# A nanobody interface with a betaproteobacterial tRNA synthetase RNA-binding protein

The target was a tRNA synthetase RNA-binding protein from Betaproteobacteria. Its site combined a leucine-bearing helix, a neighbouring strand and loops, and a partly acidic segment near the N terminus. All structures and outcomes described here were computed, and none was tested experimentally.

Target sequence: MSKARLAAGADDDKVRLDKWLWAARFYKTRQLAHEALELGRVLVGGERVKGSRVAKEGDQLLIRIERLEYKVTILALATQRRPAREAQLLYSESAESVTAREHQIALQKAEHASYPHGDGRPTKKARRDISRFKDSW

Starting nanobody sequence: EVQLVESGGGLVQPGGSLRLSCAASGFDMNMHHLSWVRQAPGKGLEWVATIIPVKDFIDYVDSVKGRFTISRDNAKKSLYLQMNSLRAEDTAVYYCAKTDYFTGRIYSRGQGTLVTVSS

Residues were numbered sequentially along each chain, without an antibody numbering scheme. In the starting model, the binder's three complementarity-determining regions (CDRs) converged on target L89, in the helix, and on the nearby loop residues L75 to L77. CDR3 also reached target A10, D13 and E57, while binder framework residues V37, L45 and W47 gathered around target L6. Each trial made several replacements in the incumbent, the best design up to that point.

## The CDRs around target L89 and L77

Trial 1 made the replacements I52→R/D100→H. Binder I52 had rested against target L89, and binder D100 had formed a hydrogen bond with the backbone of target L77. The pair was predicted to destabilize the complex severely. The binder could no longer be placed with confidence, so its new contacts were unknown. A charged arginine may have been ill suited to a leucine neighbour, although the histidine could also have been responsible.

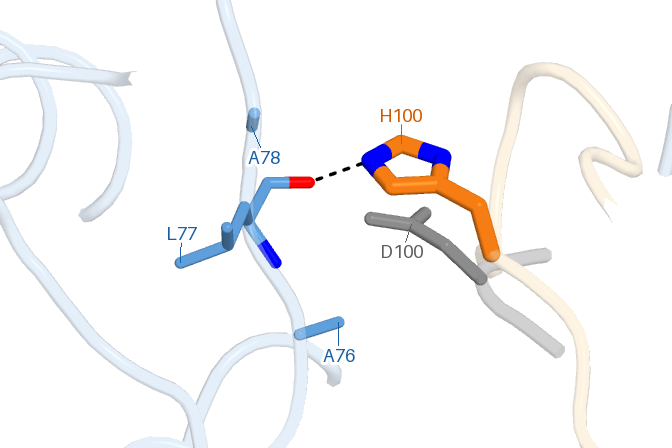
Binder D100→H is shown beside target A76, L77 and A78, with the old side chain in gray, the new one in orange and target residues in blue. Throughout, dashed lines are the polar contacts of just the one model drawn; a bond that most other predictions lack is treated as absent in the text.

Trial 2 combined I52→M/F57→V/T103→P. Binder I52 and F57 had both lain against target L89, whereas T103 had only grazed target R5 and L77. Predicted stability fell sharply, and no reliable arrangement of the chains emerged. Altering two neighbours of the same leucine may have loosened the fit around it, and proline could have restricted the CDR3 backbone.

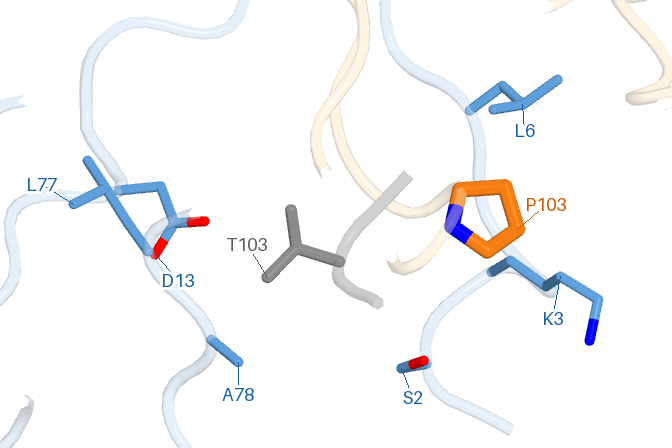
Binder T103→P is superimposed on the incumbent's pose, near target L6, D13, L77 and A78.

In trial 3, the replacements were M31→Q/F102→R/R105→E. Binder M31 had touched target T73, L75 and S92, and binder F102 had sat among target R82, E86, L89 and L90. Binder R105 had contacted target A10 and D13, with a hydrogen bond to the alanine's backbone. A large destabilization was predicted, leaving the binding geometry unresolved. Two hydrophobic contacts had become polar and a negative charge had been introduced near target D13, any of which might have been costly.

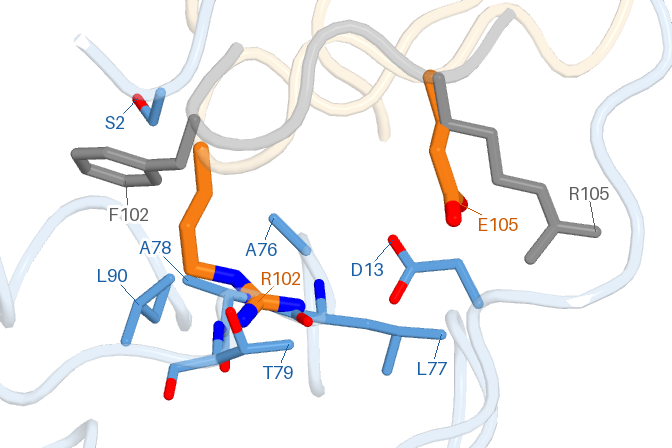
Binder F102→R/R105→E is overlaid on the incumbent's pose, with target D13, L77 and L90 among the residues drawn.

Trial 4 introduced K98→E/F102→Y/I106→V. Binder F102 had leaned on the target helix, while binder K98 had only brushed target E57, and binder I106 had skimmed target A7 to G9. This variant was predicted to be far less stable in complex and had no dependable pose. Glutamate may have repelled target E57, or the tyrosine hydroxyl may have been hard to accommodate near the leucines. The shorter valine could not be excluded either.

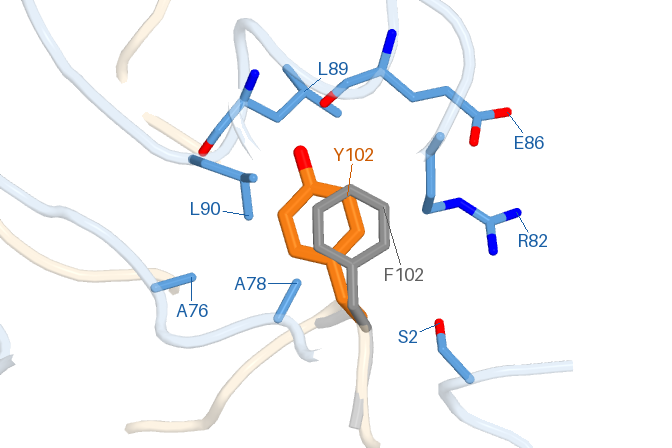
Binder F102→Y is laid onto the incumbent's pose beside target R82, E86, L89 and L90.

## CDR1, CDR2 and their surroundings

Trial 5 paired M31→L/F57→W. The binder's methionine had spanned target T73, L75 and S92, and its phenylalanine had met target L89. The replacements were predicted to destabilize the complex, and their contacts could not be assigned. Both retained hydrophobic character, which suggested a problem of shape, such as a branched leucine fitting where a flexible methionine had lain.

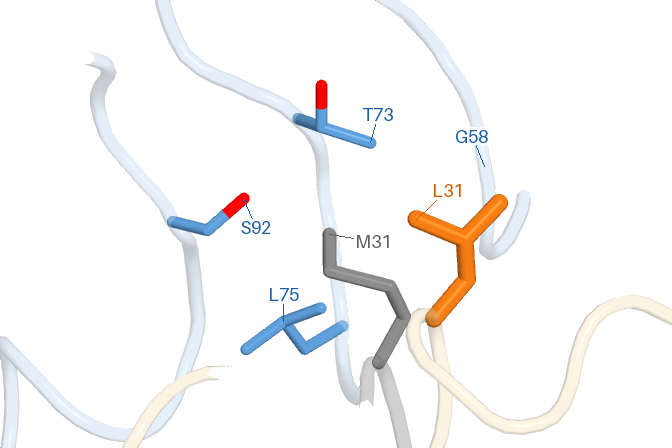
Binder M31→L is shown with target G58, T73, L75 and S92.

Trial 6 tested I52→S/Y101→E. Binder I52 had bordered target L89, but binder Y101 had made no persistent contact with the target. Computed stability declined, and the binder's placement became uncertain. Serine offered less nonpolar surface to the leucine, while glutamate might have acted indirectly through the shape or charge of CDR3.

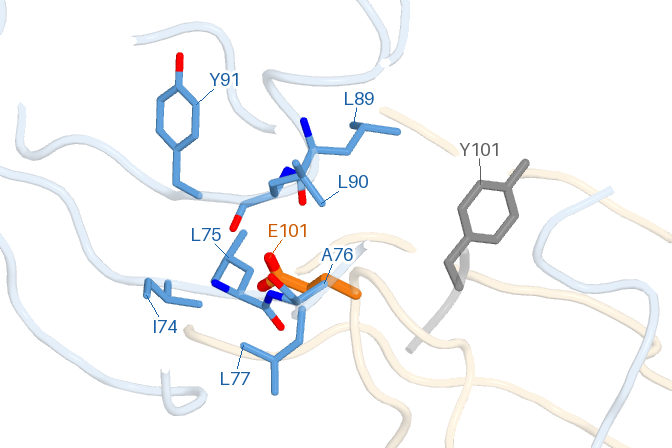
Binder Y101→E is superimposed on the incumbent's pose, with target I74 to L77 and L89 to Y91.

Trial 7 made I52→F/D59→L, changing the same neighbour of target L89 together with a binder aspartate that had no regular target partner. The complex was predicted to be strongly destabilized, with no trustworthy pose. Charged, flexible, small and aromatic replacements of binder I52 had now all accompanied losses. This suggested that isoleucine's shape mattered, although it had never been replaced alone.

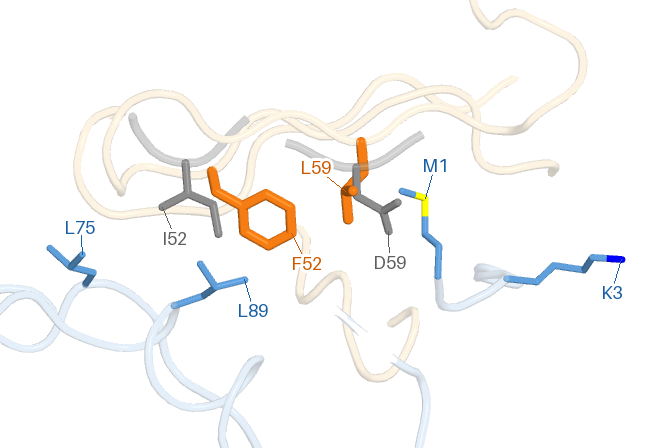
Binder I52→F/D59→L is shown near target M1, K3, L75 and L89.

## CDR3 between target L77 and the N-terminal segment

Trial 8 applied D100→L/G104→I to the starting design, which was still the incumbent. Binder D100 had bonded to the backbone of target L77, and binder G104 had lightly touched target R5 to A7. The pair was predicted to stabilize the complex and was carried forward.

In a shifted pose, binder L100 lay against target A78, while I104 found no lasting partner. Binder K98 gained a salt bridge to target E57, and binder H33 and K55 gained contacts with target L89 and S92, respectively. Binder W47 parted from target L6, and binder F102 from target L89. The benefit may have come from this wider rearrangement, and the hydrogen bond at position 100 was evidently dispensable in this pose.

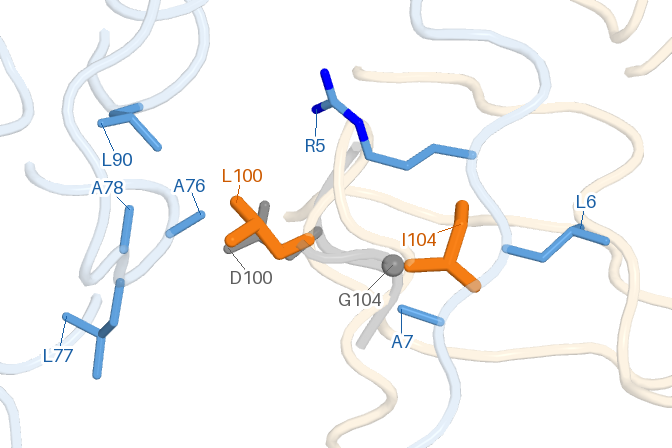
Binder D100→L/G104→I is shown with target R5 to A7 and A76 to A78.

Trial 9 brought H33→V/L100→N/I104→D into the new incumbent. Binder H33 had contacted target A76 and L89, hydrogen-bonding to the latter's backbone. Binder L100 had touched target A78, and binder I104 had lacked a steady contact. Predicted stability rose, and this variant became the incumbent.

The pose moved again. Binder N100 lay against target L77 and restored the hydrogen bond to its backbone, binder D104 formed a salt bridge with target R5, and binder V33 scarcely reached target L75 and A76. Binder F102 picked up target A76 and L89, and binder Y107 returned to target E57. The binder's K98 salt bridge disappeared, as did its contacts from I52 to target L89 and from K55 to target S92. Better polar pairing and a reseated phenylalanine plausibly outweighed these losses, but no single replacement could be credited.

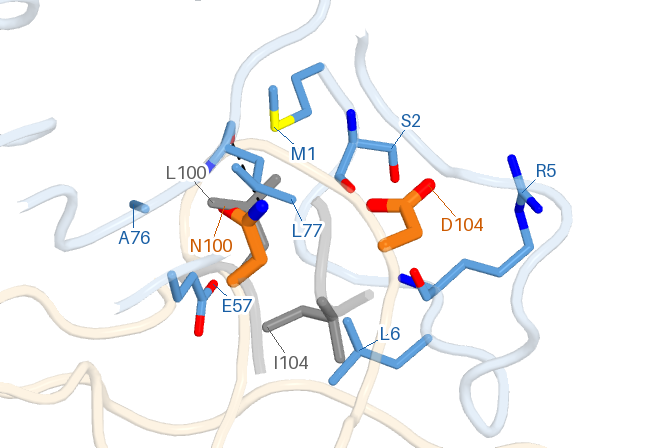
Binder L100→N/I104→D is shown near target R5, L6, A76 and L77.

Trial 10 comprised N100→E/Y101→P/Y107→H. Binder N100 had held the backbone of target L77, binder Y101 had marginally contacted target M1, and binder Y107 had rested on target E57. The prediction was a steep loss of stability, without a credible binding arrangement. Unlike asparagine, glutamate is charged and cannot ordinarily donate a side-chain hydrogen bond, so it may have suited the site poorly. Proline and the smaller histidine ring offered other explanations.

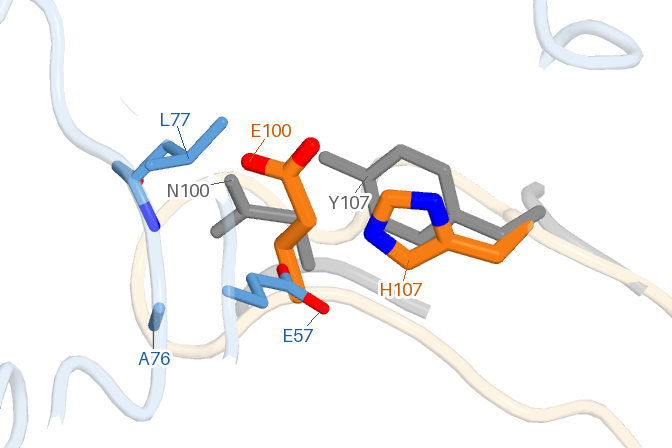
Binder N100→E/Y107→H is overlaid on the incumbent's pose beside target E57, A76 and L77.

In trial 11, F102→I/I106→Q altered two hydrophobic contacts. Binder F102 had nestled among target A76, R82, L89 and L90, and binder I106 had met target L6. Together they were predicted to destabilize the complex greatly, and the new contacts remained undetermined. Isoleucine may have failed to fill the space of the flat ring, while glutamine was probably a poorer partner for leucine.

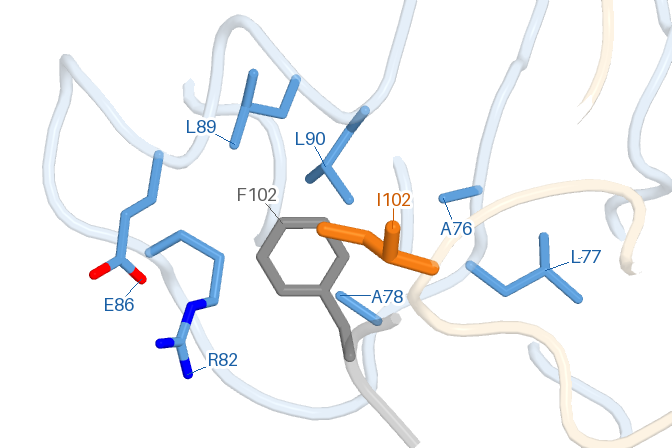
Binder F102→I is laid onto the incumbent's pose among target A76, R82, L89 and L90.

Trial 12 examined N100→Y/Y107→L, replacing the binder's partners for target L77 and E57, respectively. The modelled complex was much less stable, and its geometry was doubtful. Tyrosine may have been too bulky at position 100, where the similarly sized aspartate, leucine and asparagine had been accommodated. Removal of the aromatic ring at position 107 could also have contributed.

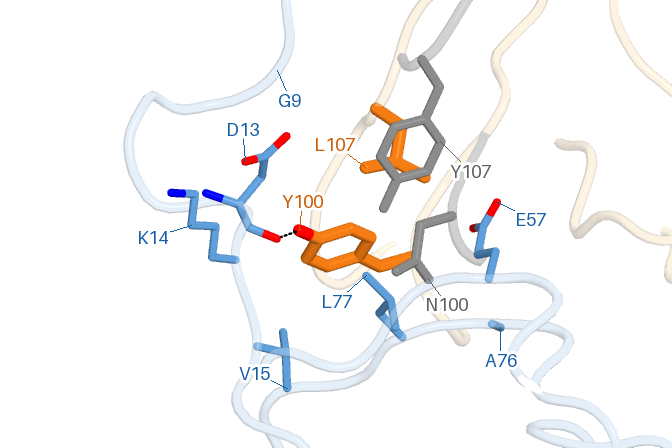
Binder N100→Y/Y107→L is shown with target D13, E57, A76 and L77.

## The CDR2 and CDR3 flanks

Trial 13 introduced K55→W/I106→Y. Binder K55 had lain along target L75 and L89 and hydrogen-bonded to the backbone of target Q88 and Y91. Binder I106 had adjoined target L6. A major destabilization was predicted, with no well-defined pose. Tryptophan probably could not reproduce lysine's combination of a slender nonpolar stem and a tip able to donate several hydrogen bonds, and tyrosine may have crowded target L6.

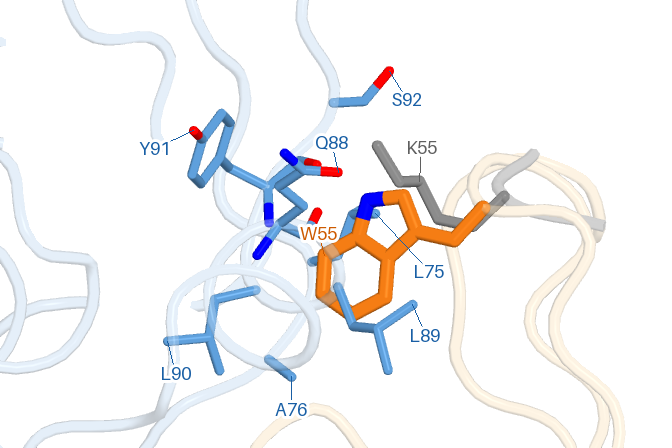
Binder K55→W is superimposed on the incumbent's pose near target L75, Q88, L89 and Y91.

Trial 14 made K55→G/D104→G. The binder's lysine had engaged target L75, Q88, L89 and Y91, and its aspartate had paired with target R5. Stability was predicted to drop substantially, and the binder could not be positioned reliably. Glycine could supply neither set of side-chain interactions, and it may also have made both loops more mobile.

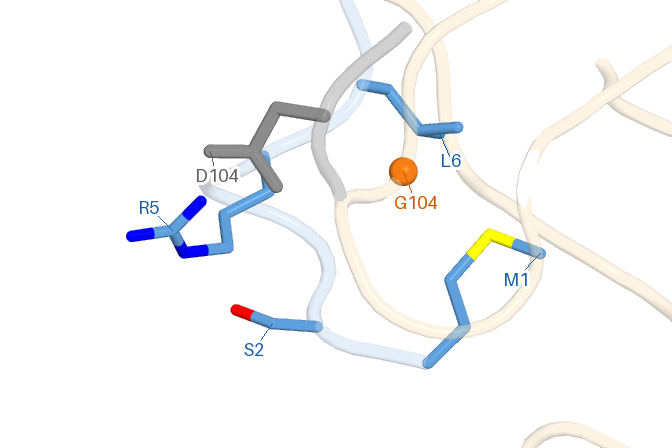
Binder D104→G is shown beside target M1, S2, R5 and L6.

Trial 15 tested V54→M/F57→M. Binder V54 had sat against target L75 and S92, and binder F57 against target L89. The two methionines were predicted to destabilize the complex markedly, leaving no secure picture of their contacts. Hydrophobicity alone seemed insufficient here, perhaps because flexible chains fitted less well than a compact valine and a rigid ring.

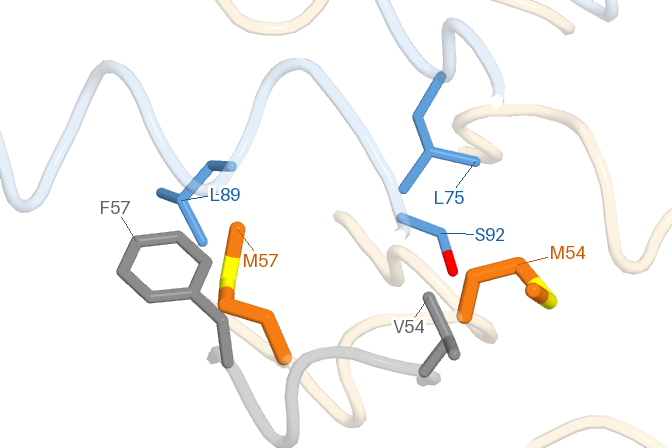
Binder V54→M/F57→M is shown with target L75, L89 and S92.

Trial 16 combined F57→W/D104→G. Binder F57 had contacted target L89, and binder D104 had formed the salt bridge to target R5. This combination was predicted to stabilize the complex, and it replaced the incumbent.

Binder W57 kept the contact with target L89, and binder G104 formed a main-chain hydrogen bond with the backbone of target A7. Binder N100 lost its packing against target L77 but kept its hydrogen bond, and binder F102 lost target R82. The broader ring may have covered the leucine better, or glycine may have eased the backbone pairing. Each replacement had appeared in a losing variant, in trials 5 and 14 respectively, suggesting that the accompanying replacements or the surrounding sequence had mattered there.

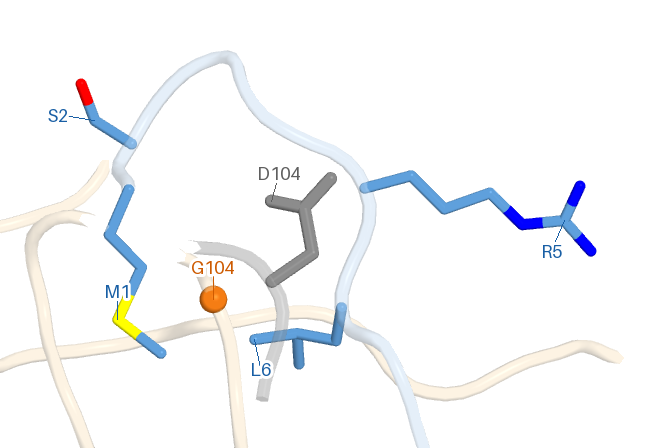
Binder D104→G is drawn with target M1, S2, R5 and L6.

## The interface as a whole

The design from trial 16 was the best overall, with a confidently modelled interface and a complex predicted to be far more stable than the starting one. Its net replacements were H33→V/F57→W/D100→N, position 104 having returned to glycine.

Final nanobody sequence: EVQLVESGGGLVQPGGSLRLSCAASGFDMNMHVLSWVRQAPGKGLEWVATIIPVKDWIDYVDSVKGRFTISRDNAKKSLYLQMNSLRAEDTAVYYCAKTNYFTGRIYSRGQGTLVTVSS

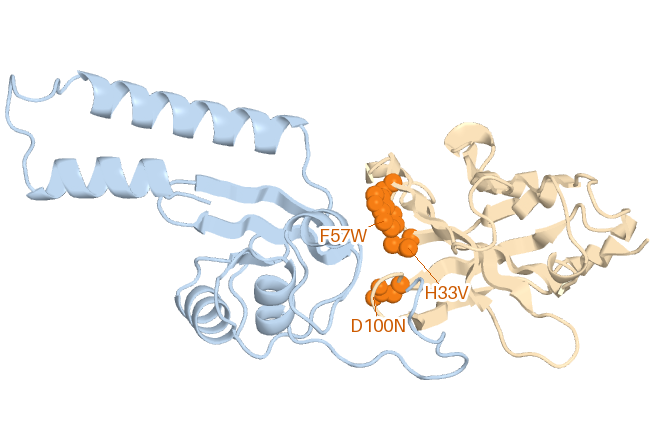
The whole final complex is shown with the target in pale blue, the binder in pale orange and the side chains that differ from the start as orange spheres.

The predictions favored a binder that covered the target's leucines with well-fitted hydrophobic groups and hydrogen-bonded to the adjacent backbone. Around target L75, L89 and L90, this meant a compact V54, a lysine at 55, an aromatic ring at 57 and phenylalanine at 102, with binder M31 reaching target T73. Binder V37, W47 and I106 covered target L6. The favored polar contacts ran from a modestly sized N100 to the backbone of target L77, from G104 to target A7, from a positive R105 to target D13, and from Y107 to target E57. Position 104 tolerated quite different residues.

The predictions disfavored variants that replaced binder I52, K55, F102, I106 or Y107, put rings or glutamate at position 100, introduced proline into CDR3, or reversed the positive charges near target D13 and E57. Because every replacement was tested in combination, these preferences applied most firmly to the combinations themselves and only tentatively to each position.